Designing a minibinder against a DUF385 domain protein

The binder covers a largely nonpolar surface on a DUF385 domain-containing protein from Reticulibacter mediterranei, formed by helices, strands and loops, with several arginines around it. The binder has 66 residues in three helices, and the first helix makes most of the contacts. All structures and effects described here are computed, and none is confirmed by experiment.

Target sequence: MRSQRLSSPFHPGPTVPHWVNRLVAGLLRSPFHALLSRTTMLLTFTRRKSGRRYTIPVRYLRTNETVLTLTDSPWWRNLRGGVSVDLSIAGQNMRGRAEVNTDPDDVEQGIRAMLRQAPSDAHFYQVRLDRHSQPDRASLKQAAQLHVLITIQTEHPA

Starting binder: NKEAEEDGLEFGLNLMRIFASDSKDPGKFRAFLEYMSLLLDEENEDAKIVLSEAERLHRYFWEEAQ

Computed backbone of the complex, before any changes:
Amino acid sequence: MRSQRLSSPFHPGPTVPHWVNRLVAGLLRSPFHALLSRTTMLLTFTRRKSGRRYTIPVRYLRTNETVLTLTDSPWWRNLRGGVSVDLSIAGQNMRGRAEVNTDPDDVEQGIRAMLRQAPSDAHFYQVRLDRHSQPDRASLKQAAQLHVLITIQTEHPA
Amino acid sequence: NKEAEEDGLEFGLNLMRIFASDSKDPGKFRAFLEYMSLLLDEENEDAKIVLSEAERLHRYFWEEAQ
Repeated sequence: MRSQRLSSPFHPGPTVPHWVNRLVAGLLRSPFHALLSRTTMLLTFTRRKSGRRYTIPVRYLRTNETVLTLTDSPWWRNLRGGVSVDLSIAGQNMRGRAEVNTDPDDVEQGIRAMLRQAPSDAHFYQVRLDRHSQPDRASLKQAAQLHVLITIQTEHPA
Repeated sequence: NKEAEEDGLEFGLNLMRIFASDSKDPGKFRAFLEYMSLLLDEENEDAKIVLSEAERLHRYFWEEAQ
């Protein structure tokens, strides 16, 4: 059921190559779109040096008004010091305040939470799962040192 | 614009990496990649890189590393 246009929240912007928009459109029209909508969001923020808006798809976990995601990619540096970001989750646009957390214990707990939602993501973190789908401690500790946790407090219109 | 091309490549790689992680069935994933290769301009090098990397990651996740 479509209650809102999807083209606006899922378009990376006018500056991206046309093939990227066709890739997104193809995924949304495929039988696989539901997988992306359930666990993947578009995160948008301003690059500090260029001032350009930057949008990237990331896996997320949402609890009430808190959204979390993890990354080992350098773009996280644009979010240091707490910045306003835009999110597109399941066709809903929202704004939030992002904080970067590099504390290994907090990152580890974030990875655990993400793997409870999507155990197949263990390969992204280089985390091994045992026969009960539980993360191996040593590999999880190593992953926590390589990633940062981004927590976003969402702001809902009243 | 060079920055826009780099941003587009990173966007595509991240999107397809997530999709490769979620799509456990190799036959369905391969069929989807074939569909996407027809939909995208086959002469675009970045699009080719994204689809090729998605195929390689899917094999690693579900055919070789499992």

Each step applies a set of binder edits to the parent sequence, meaning the best design so far, and compares the result with it.

We begin with E5W+K28Y. Binder E5 grazes target P17, and binder K28 rests on target F32. The pair is predicted to disfavor binding, so the parent sequence stays. The tyrosine keeps the F32 contact, but the tryptophan finds no steady partner. Hydrogen bonds to target Y54, S120 and D121 disappear elsewhere, which may account for the decline.

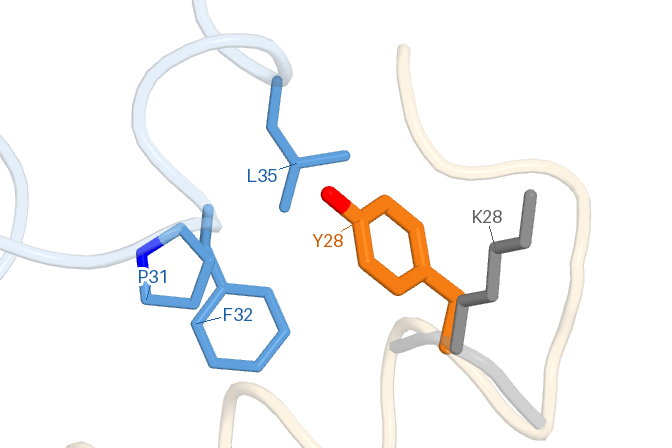
K28Y beside target P31, F32 and L35, with the old side chain gray, the new one orange and target residues blue. Throughout, dashed lines are the polar contacts of just the one model drawn; only those that persist from model to model count as bonds in the text.

The next step is K2E+K28R. Binder K2 has no lasting target contact, while K28 again starts against target F32. It would seem that predicted affinity stays about where it was, and the edits are not kept. The glutamate also lacks a partner, and arginine packs as lysine did, plausibly because both have long, flexible chains.

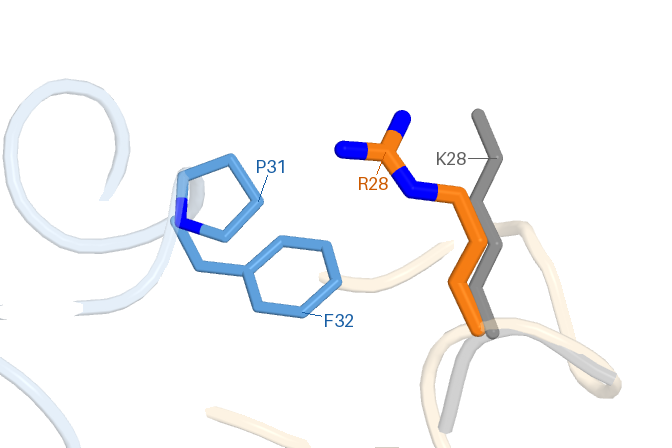
K28R near target P31 and F32.

Now consider E10R+I18Q+S23N. Binder E10 hydrogen-bonds to target Y54 and lies on I56, binder I18 packs against target L36 and V58, and binder S23 brushes target L35. Predicted affinity falls sharply, and the set is dropped. The variant cannot be placed confidently on the target. A polar amide in a nonpolar patch and a reversed charge are both plausible causes.

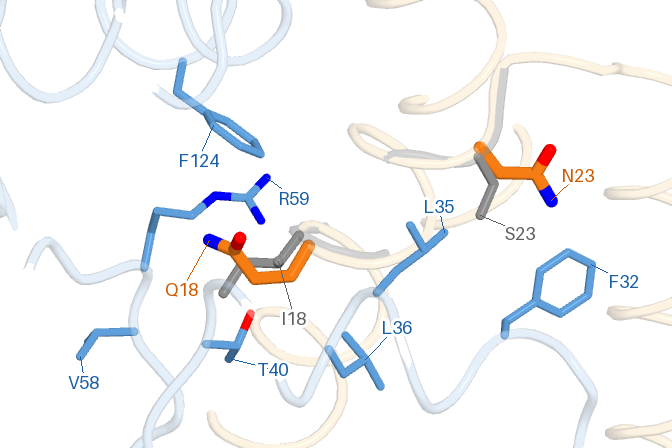
I18Q and S23N, laid onto the earlier design's pose, with target F32, L35, L36, V58 and F124.

I18K+F19W+L40Y alters three hydrophobic residues. Binder I18 meets target L36 and V58, binder F19 meets target L27, F32 and L36, and binder L40 meets target W19, R22 and L23. The parent sequence is expected to remain by far the better binder. No reliable binding arrangement emerges. Burying a lysine is usually costly and the larger rings may crowd the surface, but these effects cannot be separated.

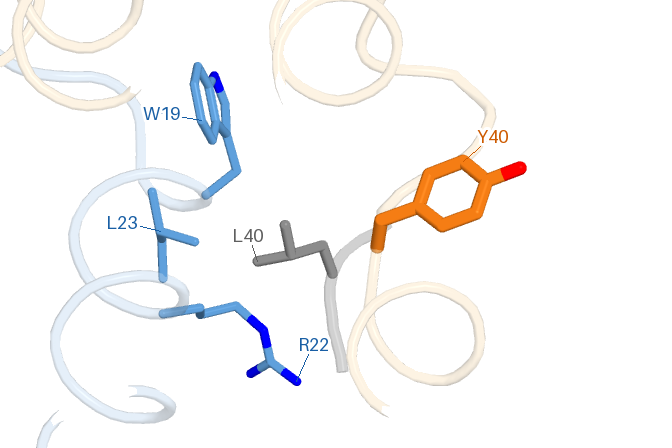
L40Y, laid onto the earlier design's pose, with target W19, R22 and L23.

In L40A+D46L, both original binder residues lie against target W19, and L40 also reaches target R22 and L23. The computed verdict is a loss, so neither edit is kept. Leucine at binder position 46 still meets the tryptophan, while alanine only skims target R22 and L23. Shortening residue 40 probably leaves this patch poorly covered.

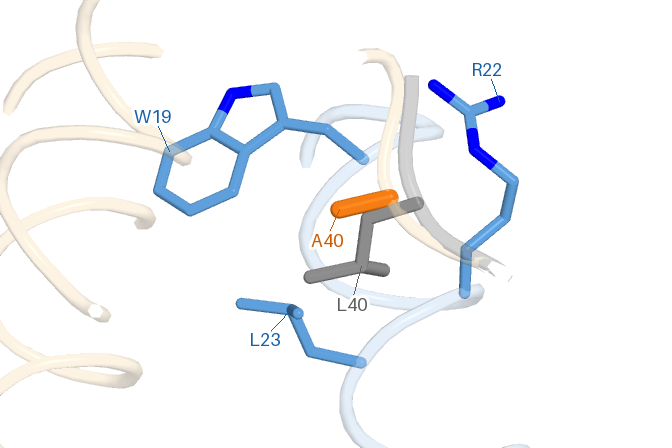
L40A beside target W19, R22 and L23.

Next comes S23I+Y35V. Binder S23, in a loop, hardly reaches target L35, and binder Y35 rests on target G26. These edits are predicted to favor binding, and both enter the parent sequence. Isoleucine packs against target F32 and L35, while valine lightly touches target L27, S30 and F32. Added nonpolar contact at the loop is a reasonable explanation, although the smaller residue at 35 may also contribute.

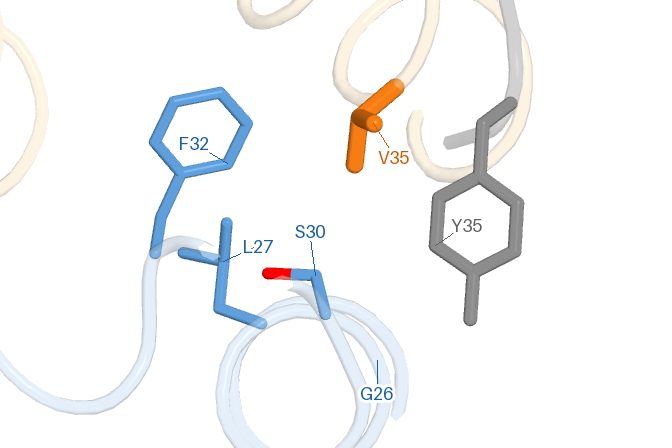
Y35V with target G26, L27, S30 and F32.

Take A4R+D22Q+D46N. Binder A4 grazes target T15, P17 and R52, and binder D46 lies on target W19. Binder D22 touches target L35 and forms a salt bridge with R59, but also sits near the negative charge of D121. Predicted affinity comes out higher, and all three edits are carried forward. Arginine packs along target V16 and P17, and asparagine keeps the W19 contact. Glutamine gives up the salt bridge and hydrogen-bonds to target S120 and D121, so relief of charge repulsion may be part of the benefit.

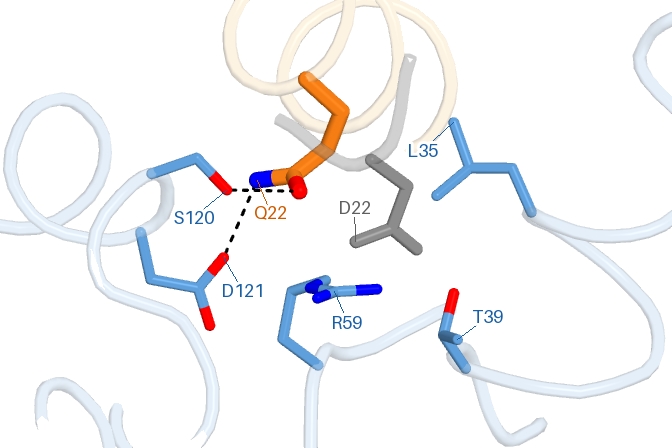
D22Q among target L35, T39, R59, S120 and D121.

We turn to E5P+A47N+Y60R. Binder E5 now lies on target P17 and hydrogen-bonds to W19, binder A47 packs against that same tryptophan, and binder Y60 brushes target Q126. Modelled affinity is greatly diminished, and the set is discarded. The arginine gains a hydrogen bond to Q126, but proline has no steady contact and asparagine scarcely reaches the tryptophan. Contacts also shift along the start of the first helix, suggesting that this end sits differently.

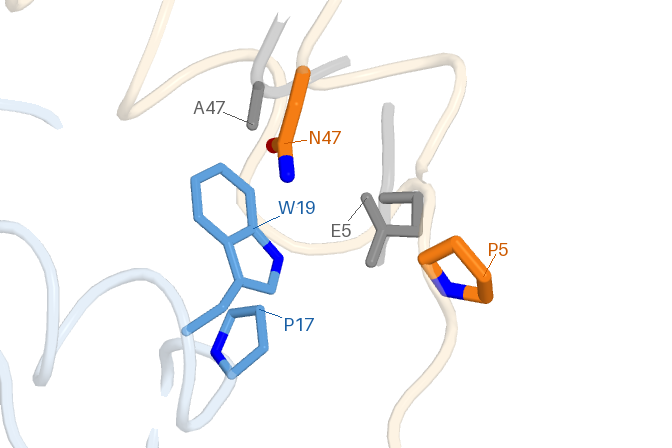
E5P and A47N beside target P17 and W19.

In M16V+S21A, binder M16 has no consistent target partner, and binder S21 rests on target F124. The variant is predicted to outperform the parent sequence and replaces it. Valine also stays clear of the target, while alanine keeps the F124 contact and makes a backbone hydrogen bond to target S120. That bond needs no polar side chain, and alanine suits helices, which may help. The contacts reveal no role for the valine.

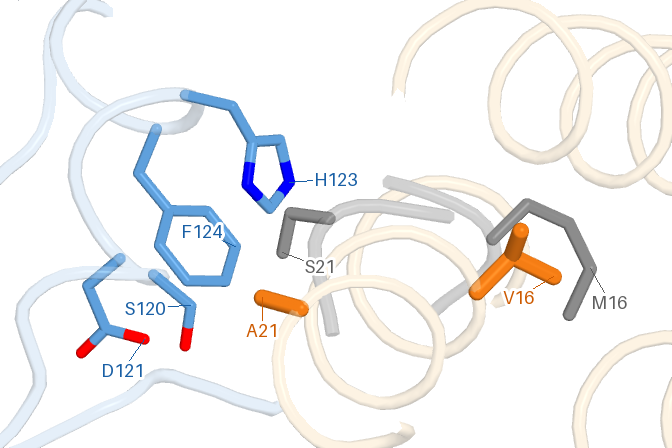
S21A and M16V, with target S120, D121, H123 and F124.

F19W+F61L changes two aromatic residues. Binder F19 sits among target L27, F32, L35 and L36, and binder F61 lies on target H123. The computed verdict is a large loss, and the pair is set aside. Tryptophan touches the same four residues, while leucine loses the histidine. Either that loss or an awkward fit of the bigger ring could be responsible.

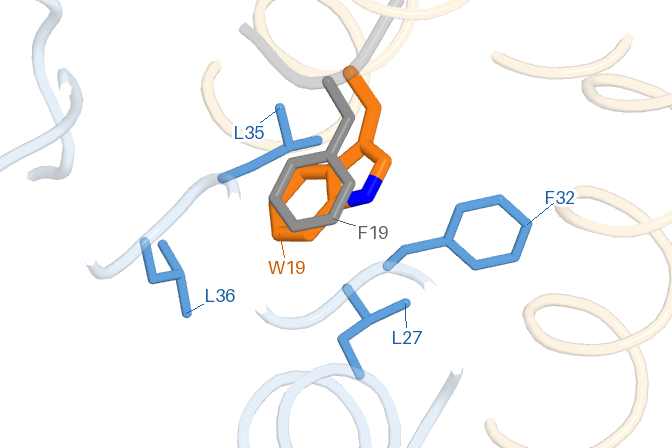
F19W among target L27, F32, L35 and L36.

The following step is E5D+L57I. Binder E5 contacts target P17 and W19, whereas binder L57 has no regular contact with the target. The edits are predicted to disfavor binding and are not retained. Aspartate only grazes P17 and loses the hydrogen bond to the tryptophan, probably because it is one carbon shorter. Isoleucine remains out of contact, though an effect on the binder's own packing is possible.

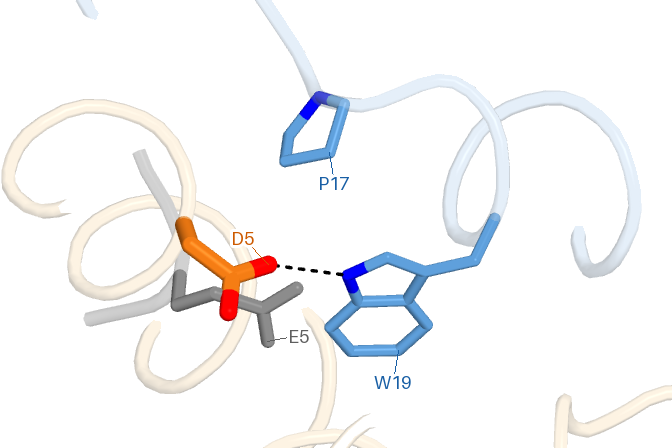
E5D beside target P17 and W19.

Consider D7L+Q22Y. Binder D7 forms a salt bridge with target R47 and lies on Y54, while binder Q22 packs against target L35 and T39. Predicted affinity ends up much lower, leaving the parent sequence unchanged. Leucine keeps the Y54 contact but cannot form the salt bridge, and binder E3 loses its bonds to target S50 and R52. The new tyrosine hydrogen-bonds to target R59 and D121, which apparently does not offset the weakened polar network.

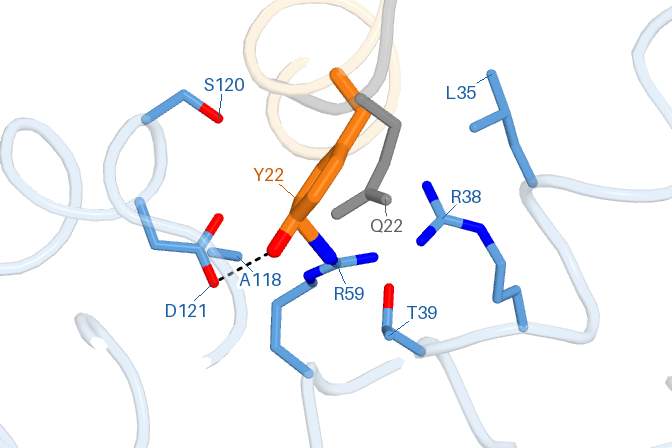
Q22Y with target L35, T39, R59 and D121.

In E10Y+R17Y+F19Q, binder E10 starts out hydrogen-bonded to target Y54 and S73 and packed against I56. Binder R17 lies on target F124, and binder F19 occupies the patch around target L35 and L36. Expected affinity drops steeply, and the edits are rejected. With no dependable model of the complex, we can only suspect the missing carboxylate or the polar glutamine facing leucines.

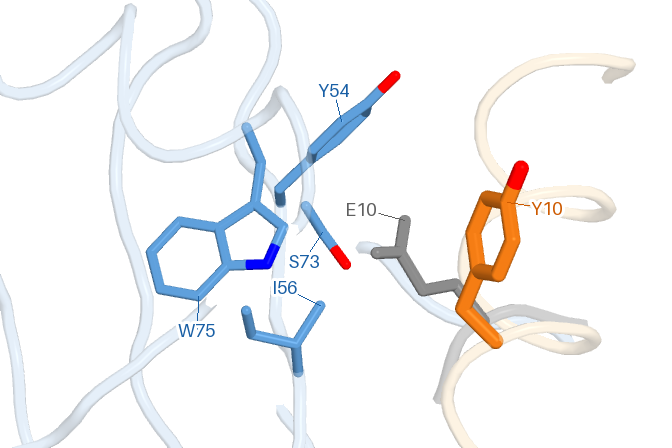
E10Y with target Y54, I56, S73 and W75.

Next is I18W+N44Y+F61G. Binder I18 now contacts target P57, V58, R59 and F124, binder N44 rests on target W19, and binder F61 on target H123. The parent sequence is predicted to bind far better and stays. The variant's placement is too uncertain to read contacts from. Tryptophan may be too bulky for the isoleucine's site, and glycine both removes a ring and tends to weaken a helix.

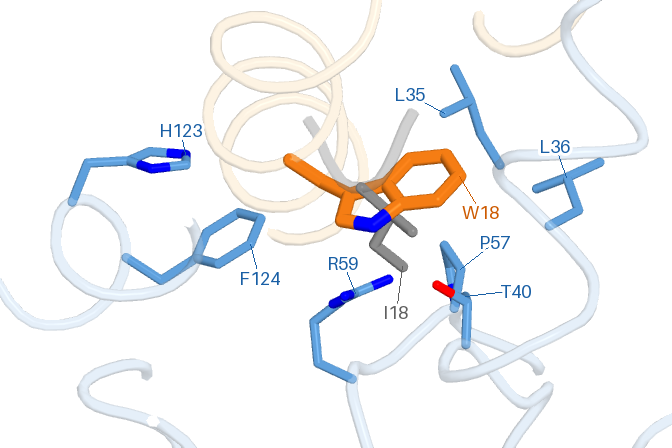
I18W with target L36, P57, R59, H123 and F124.

G8W+N46L changes binder G8, which skims target P17, W19 and V20, and binder N46, which lies on target W19. The computed verdict is a heavy loss, so neither is adopted. Leucine keeps its contact. The new tryptophan packs against target V16, P17 and V20, but binder R4 loses V16 and binder E5 loses both its partners. The ring seems to gain contacts by displacing its neighbors.

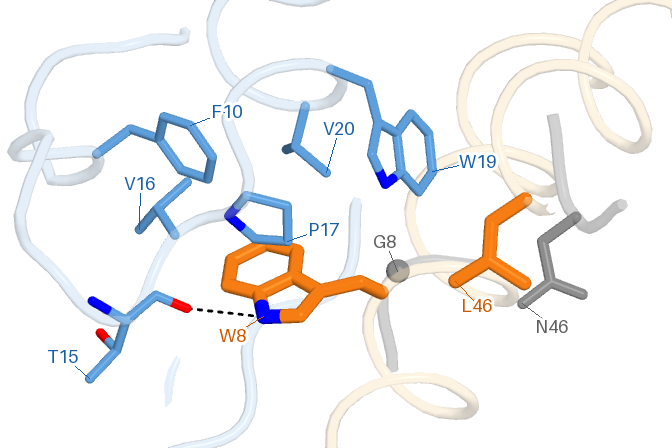
G8W and N46L, with target V16, P17, W19 and V20.

Now take E3S+E10R. Binder E3 forms salt bridges with target R47 and R52 and a hydrogen bond to S50, while binder E10 contacts target Y54, S73 and I56. The pair is predicted to disfavor binding strongly and is dropped. Serine manages only a hydrogen bond to R52, and the new arginine sits close to target R47. Removing two negative charges and adding a positive one probably suits this basic patch badly.

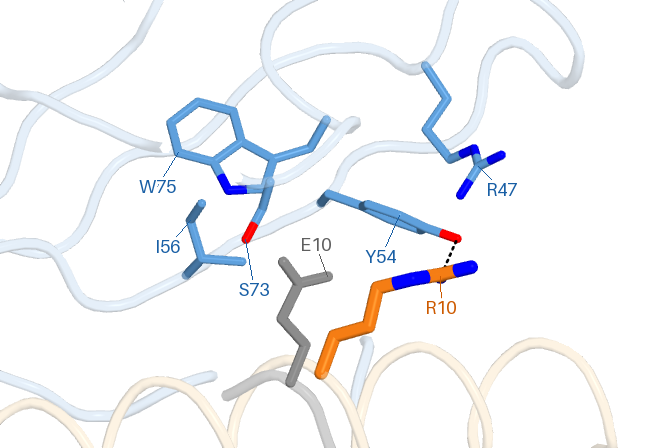
E10R near target R47, Y54, I56, S73 and W75.

In F19I+E42P, binder F19 touches target L27, F32, L35 and L36, and binder E42 lies in a loop with no stable target contact. It would seem that predicted affinity rises, and both edits are kept. Isoleucine contacts only target L35 and L36, proline has no steady partner, and binder F11 gains target V16. The contacts do not clearly explain the result. A compact hydrophobic residue may fit better, or proline may stiffen the loop.

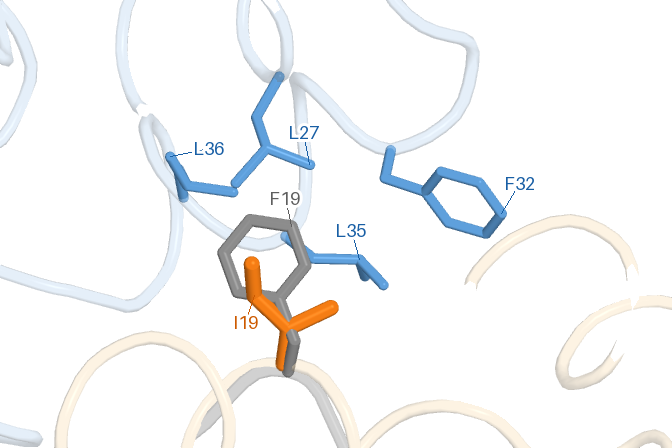
F19I with target L27, F32, L35 and L36.

This variant is the best overall, carrying A4R+M16V+F19I+S21A+D22Q+S23I+Y35V+E42P+D46N. Its interface is modelled with confidence, and it is predicted to bind far better than the starting design.

Final binder: NKEREEDGLEFGLNLVRIIAAQIKDPGKFRAFLEVMSLLLDPENENAKIVLSEAERLHRYFWEEAQ

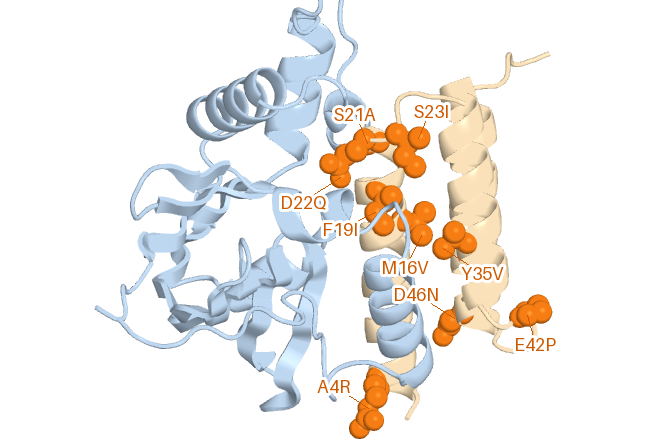
The final complex, with the target pale blue, the binder pale orange and side chains that differ from the start as orange spheres.

What does this target want? The predictions favor a hydrophobic face on the first helix. Binder F11 and L15, never edited, join I18 around target P57, while binder I19 and I23 cover target L35, L36 and F32. They also favor acidic residues at binder positions 3, 7 and 10, facing target R47, R52 and Y54, and neutral glutamine at 22. Target W19 is best served by a hydrogen bond from binder E5 and packing from binder L40, N44, N46, A47 and V50, and target H123 by the rings of binder Y60 and F61.

The predictions argue against polar residues or tryptophan at binder positions 18 and 19, bulk at 8, positive charge at 10, a shorter side chain at 5 or 40, and loss of the ring at 61. Every edit was tested in combination, so these preferences remain inferences.